Biochemist: The target is a GNAT superfamily N-acetyltransferase from Propionibacteriales.

Target sequence: MTSPSKSLSAAIRVAKPADIPPLSELNAGLFAEDAGTRDPFVAAEWPGRDTYVAELVADGRRNVAFVADVDGAAVGYLVGRLQDAGDFRPVVTAVLESMYVRPDRRDAGVGTALVHTFLAWANESGAGRVSVNAYCANTGAIRFYERFGLRSKTVTLDMAM

Starting minibinder: FSEEMQELLEKYPEKMLEAEREYDEAAKGEDFTEEDEEYFDQIFEKMNKEFMKEVKQYSKEQQ

Structural biologist: Every structure here is predicted, and every verdict on binding is computed from those structures rather than measured.

Biochemist: What happens on changing the binder's proline 13 to threonine?

Structural biologist: It is predicted to strengthen binding greatly, and becomes the baseline. Pro13, in the first helix, rests against the target's Thr112, Ala113 and His116. Threonine keeps the first two contacts and hydrogen-bonds to His116. That bond probably helps, as may removing a proline from a helix.

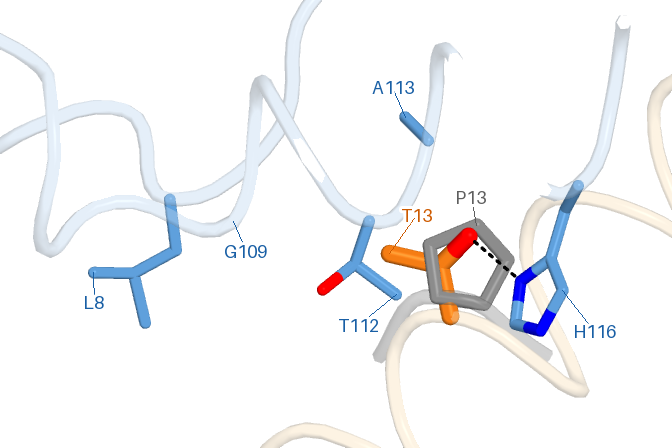
Proline 13 to threonine near the target's Thr112, Ala113 and His116, with the old side chain gray, the new one orange and target residues blue. Throughout, dashed lines are the polar contacts of just the one model drawn; a bond that most other predictions lack is treated as absent in the text.

Biochemist: And asparagine 48 to aspartate, in the second helix?

Structural biologist: Predicted binding weakens, so Asn48 stays. Its amide hydrogen-bonds to the target backbone at Arg147 and Phe148. Aspartate still touches Phe148 but loses those bonds, and the binder's Asp24 loses its salt bridge to Arg147. A negative charge may sit poorly beside backbone carbonyls.

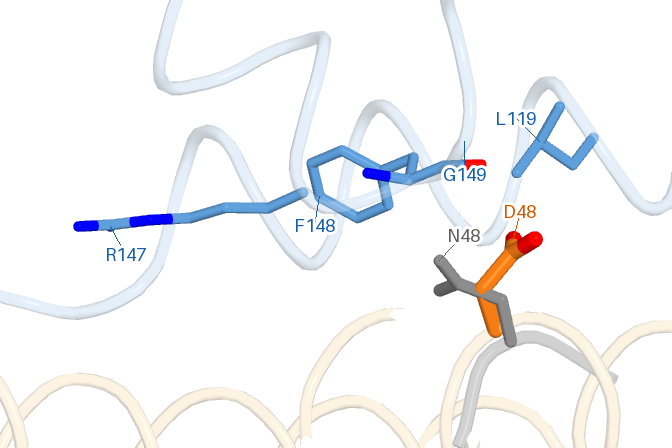
Asparagine 48 to aspartate beside the target's Arg147, Phe148 and Gly149.

Biochemist: What about glutamate 20 to tyrosine, phenylalanine 44 to leucine and lysine 56 to glutamate together?

Structural biologist: This variant is predicted to weaken binding severely and is dropped. In the baseline, Glu20 forms a salt bridge with the target's Arg147, Phe44 leans on that arginine from the second helix, and Lys56 grazes the target's Asn123. The variant cannot be placed reliably, so its contacts are unknown and no single swap can be blamed.

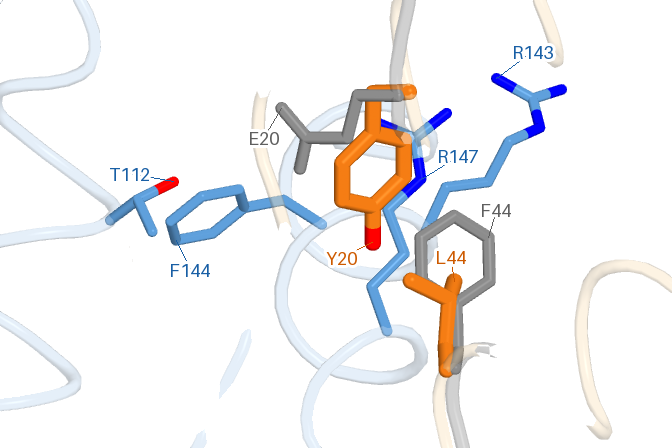
Glutamate 20 to tyrosine and phenylalanine 44 to leucine, overlaid on the baseline's pose near the target's Arg143 and Arg147.

Biochemist: How does leucine 17 to threonine fare?

Structural biologist: The swap is predicted to strengthen binding and joins the baseline. Both side chains reach from the first helix to Gly109 in a target loop. Nearby, the binder's Glu20 trades its Arg147 salt bridge for a hydrogen bond to Thr112. A smaller, more polar residue may suit this loop, though the contacts leave the cause unclear.

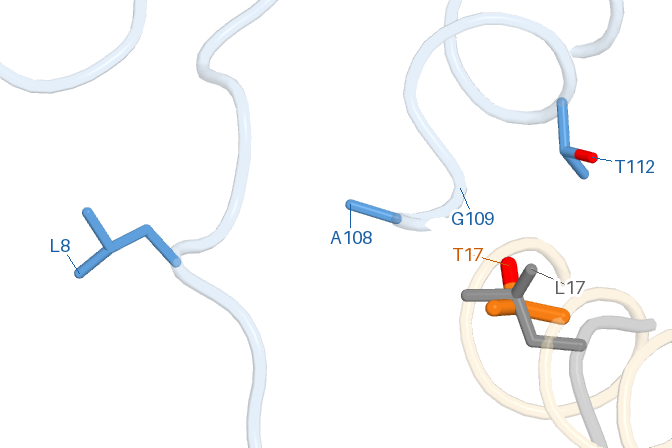
Leucine 17 to threonine by the target's Ala108, Gly109 and Thr112.

Biochemist: Next, leucine 9 to isoleucine, glutamate 20 to serine and alanine 27 to glutamate, all in the first helix?

Structural biologist: Together they are predicted to strengthen binding, and all carry forward. Ile9 keeps leucine's contact with the target's Thr117 but not His116 in this model. Ser20 gives up the bond to Thr112 and only brushes Arg147, against which the binder's Tyr23 now settles. Glu27 forms a salt bridge with the target's Arg143, where alanine had no lasting contact. That charge pairing is a plausible contributor, but it isn't isolated.

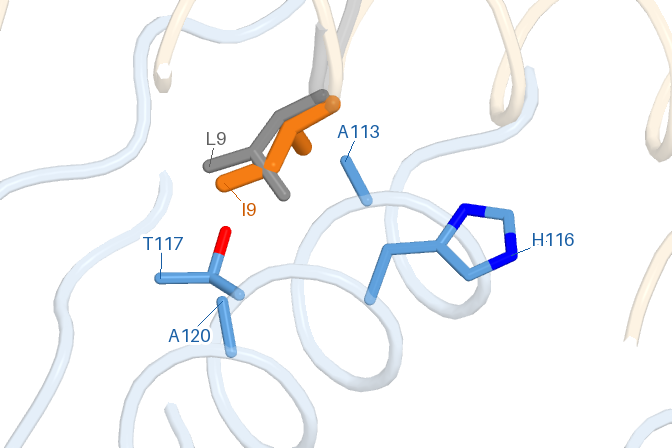
Leucine 9 to isoleucine near the target's His116 and Thr117.

Biochemist: And phenylalanine 1 to methionine, at the binder's tip?

Structural biologist: Binding is predicted to strengthen, so Met1 enters the baseline. Phenylalanine spreads over the target's Thr117, Ala120, Trp121 and Glu124, while methionine touches just Thr117. The contacts don't explain the gain, but a broader footprint evidently isn't always favored.

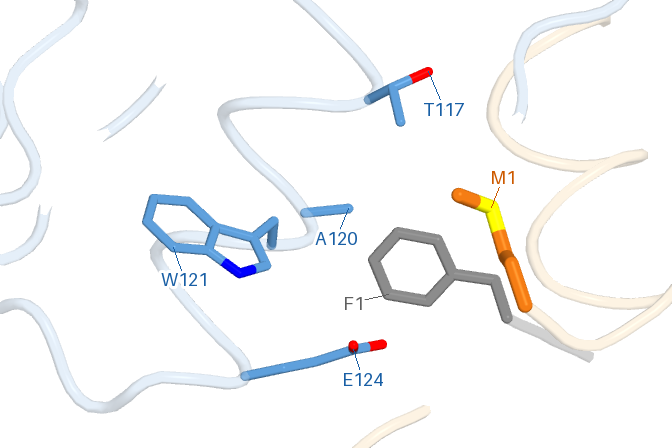
Phenylalanine 1 to methionine near the target's Thr117, Ala120, Trp121 and Glu124.

Biochemist: What does valine 55 to phenylalanine do?

Structural biologist: It is predicted to weaken binding sharply, and Val55 stays. From the second helix, valine fits against the target's Ala120 and Asn123. The ring also reaches Glu124, but the binder's Met5 leaves Ala120, Phe51 leaves Leu119, and Ser59 loses its hydrogen bond to Asn123. The extra bulk probably wedges the surfaces apart.

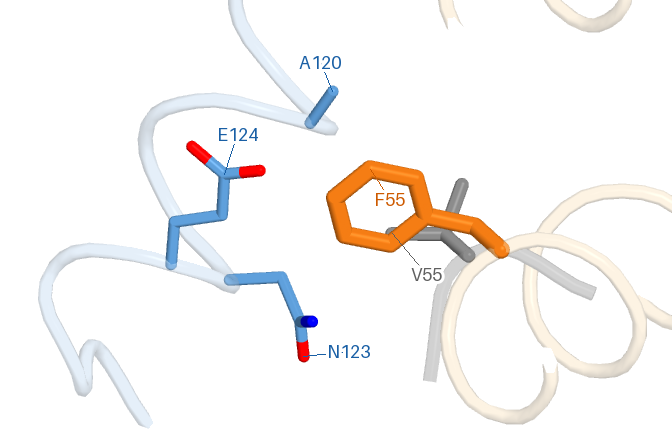
Valine 55 to phenylalanine against the target's Ala120, Asn123 and Glu124.

Biochemist: Glutamate 7 to alanine?

Structural biologist: Predicted binding is essentially unchanged, and the baseline stands. At this first-helix position neither residue makes lasting contact with the target, so the charge seems to matter little.

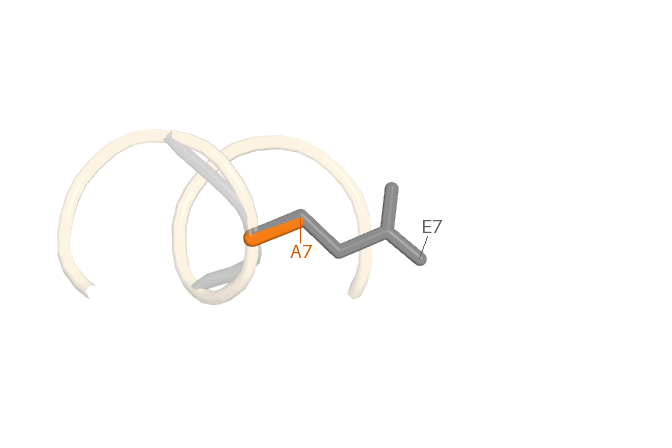
Glutamate 7 to alanine, with no target residue near enough to draw.

Biochemist: Back at position 48, what about asparagine 48 to serine?

Structural biologist: Little changes in predicted binding, so asparagine remains. Serine touches the target's Phe148 without the backbone hydrogen bonds, while the binder's Ser20 gains a bond to Arg147, perhaps compensating. Since serine and aspartate both lose the backbone bonds, aspartate's charge looks the likelier reason for its penalty.

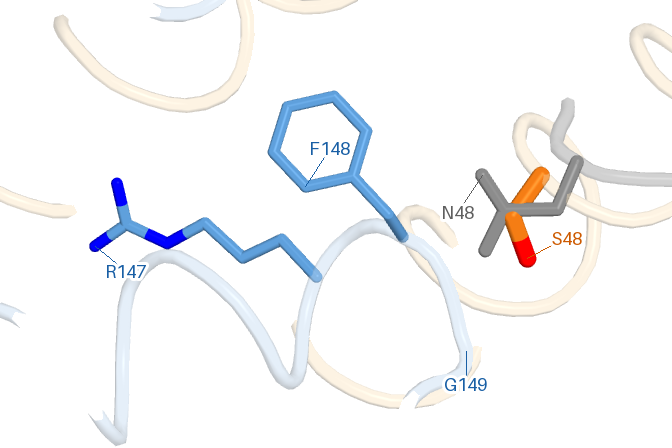
Asparagine 48 to serine beside the target's Arg147, Phe148 and Gly149.

Biochemist: Suppose we combine isoleucine 9 to leucine, glutamate 10 to asparagine and glutamate 18 to lysine?

Structural biologist: Binding is predicted to hold level, and none is kept. Leucine lies against the target's His116 and Thr117, as isoleucine does in the current baseline model. Positions 10 and 18, also in the first helix, have no stable target contact before or after. Either hydrophobic residue appears to serve at position 9.

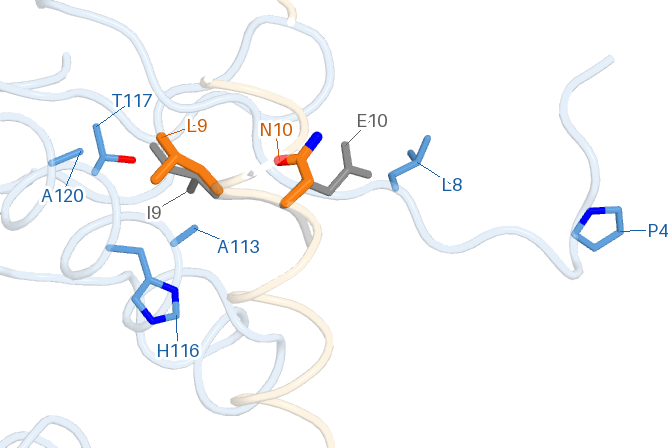
Isoleucine 9 to leucine and glutamate 10 to asparagine near the target's Leu8, His116 and Thr117.

Biochemist: And phenylalanine 51 to tyrosine, in the second helix?

Structural biologist: The prediction is for much the same binding, so Phe51 stays. Both rings sit on the target's His116 and Leu119. Tyrosine adds a hydrogen bond to the His116 backbone, while the binder's Met5 slips off Ala120. The new bond may only repay that loss or the cost of taking a hydroxyl out of water.

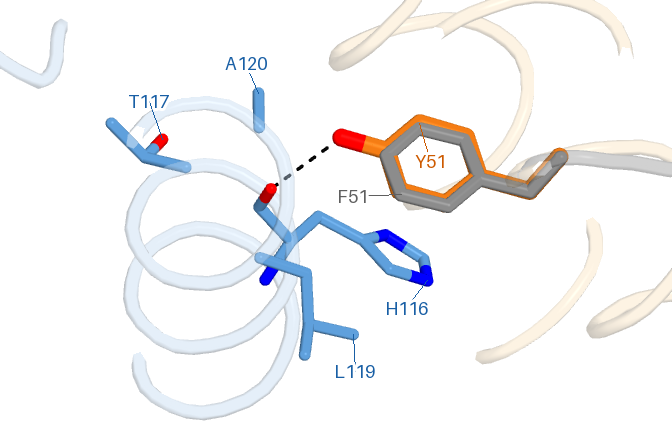
Phenylalanine 51 to tyrosine against the target's His116 and Leu119.

Biochemist: What about glutamate 10 to lysine alone?

Structural biologist: That is predicted to be neutral for binding and isn't adopted. Glutamate makes no lasting contact, and lysine merely skims the target's Ser9. Reversing a charge at the rim, with no partner engaged, seems to achieve little.

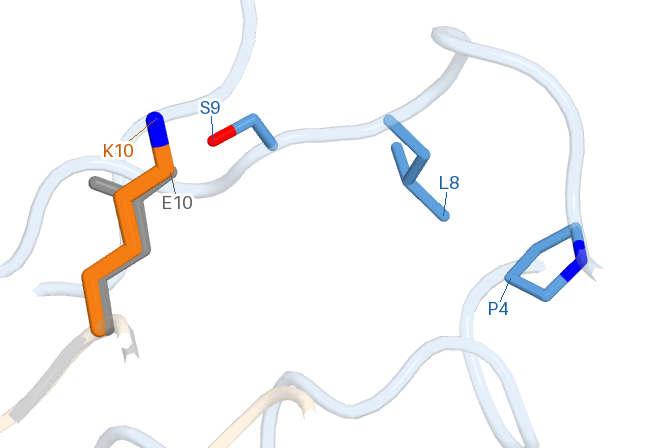
Glutamate 10 to lysine near the target's Pro4, Leu8 and Ser9.

Biochemist: Then glutamate 14 to aspartate, methionine 16 to aspartate and phenylalanine 51 to methionine?

Structural biologist: The combination is predicted to weaken binding, leaving the baseline in place. In the first helix, the shorter Asp14 loses glutamate's contact with the target's Ser7. Asp16 gives up methionine's packing on Phe148, gaining a hydrogen bond to Thr112 and a salt bridge to Arg147, while the binder's Tyr23 and Asp24 lose their hold on that arginine. Met51 keeps the ring's partners, His116 and Leu119. Putting a charge in a hydrophobic spot may be costly, but the swaps can't be separated.

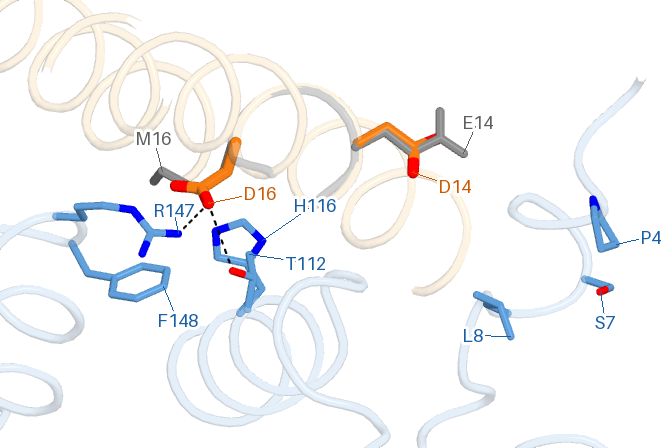
Methionine 16 to aspartate and glutamate 14 to aspartate near the target's Ser7, Thr112, Arg147 and Phe148.

Biochemist: And methionine 16 to proline by itself?

Structural biologist: A large weakening of binding is predicted, so Met16 stays. Methionine lies against the target's Thr112 and Phe148, whereas proline hardly reaches Thr112. Despite some new contacts nearby, the binder's Thr13 loses its bond to His116 and Phe51 leaves Leu119. Proline probably distorts the helix as well as removing hydrophobic packing.

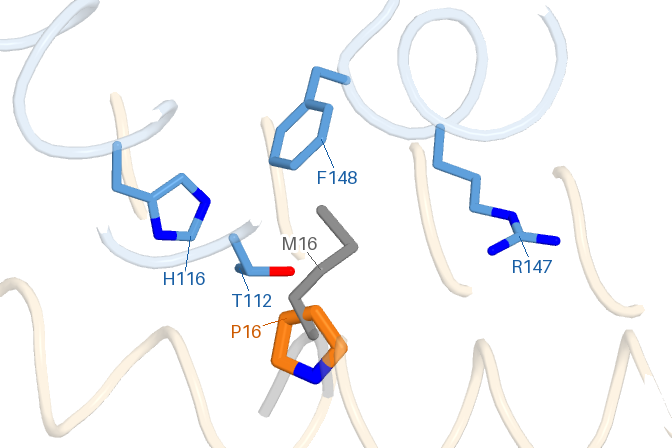
Methionine 16 to proline near the target's Thr112, His116 and Phe148.

Biochemist: How about glutamate 10 to aspartate, arginine 21 to lysine and tyrosine 23 to tryptophan?

Structural biologist: Predicted binding barely moves, and these first-helix swaps are set aside. Position 10 still has no partner. Lys21 loses arginine's hydrogen bond to the backbone of the target's Asp107, and Trp23 covers Arg147 as tyrosine does. Either ring seems acceptable there, though opposing effects could cancel.

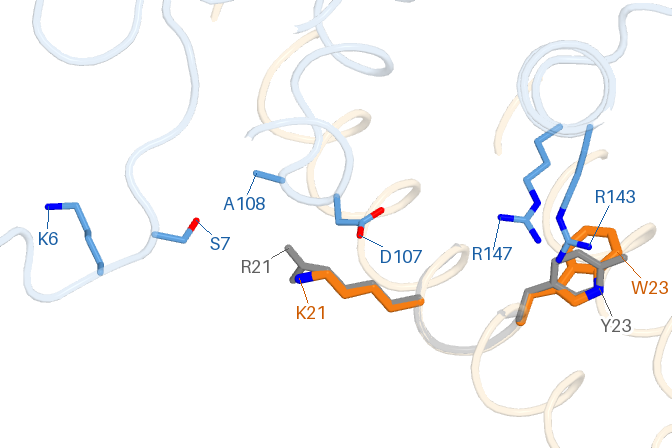
Tyrosine 23 to tryptophan and arginine 21 to lysine near the target's Asp107 and Arg147.

Biochemist: And aspartate 24 to glutamate, in the same helix?

Structural biologist: Binding is predicted to stay about the same, so Asp24 remains. Glutamate keeps the salt bridge to the target's Arg147 and adds packing there, but approaches the target's negative Asp107. Repulsion may offset the extra contact.

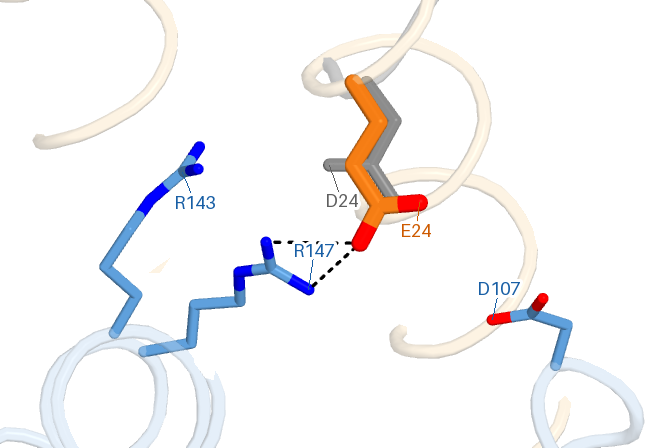
Aspartate 24 to glutamate near the target's Asp107, Arg143 and Arg147.

Biochemist: Which design comes out best overall?

Structural biologist: The one carrying Met1, Ile9, Thr13, Thr17, Ser20 and Glu27. It has a confidently modelled interface and is predicted to bind far more strongly than the start.

Final sequence: MSEEMQELIEKYTEKMTEASREYDEAEKGEDFTEEDEEYFDQIFEKMNKEFMKEVKQYSKEQQ

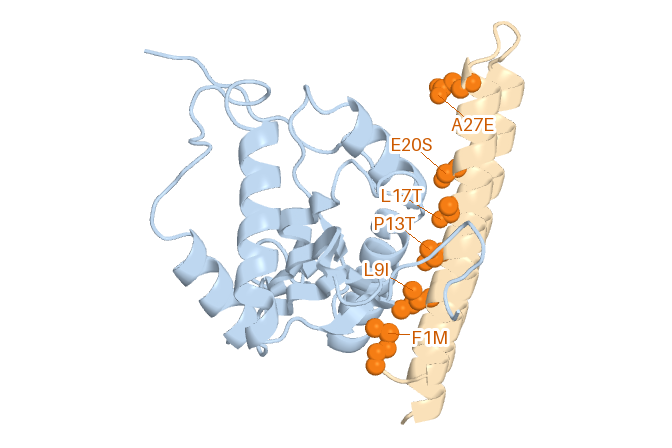
The final complex, with the target pale blue, the binder pale orange and side chains that differ from the start as orange spheres.

Biochemist: So what does this target want from a binder?

Structural biologist: The predictions favor close hydrophobic packing along the target helix from Thr112 to Asn123 and on its Phe148. The binder supplies this with isoleucine or leucine at 9, methionine at 16, phenylalanine or tyrosine at 51 and a compact valine at 55. Threonine is favored at 13, where it bonds to His116, and at 17, and methionine beats phenylalanine at 1.

Around the target's Arg143 and Arg147, the favored design uses acidic residues at binder positions 27 and 24 and aromatic rings at 23 and 44, though their separate contributions are unresolved. Position 48 suits a neutral polar residue, asparagine or serine, while 7, 10 and 18 appear tolerant. The predictions argue against proline at 13 or 16, aspartate at 48 and a bulky ring at 55.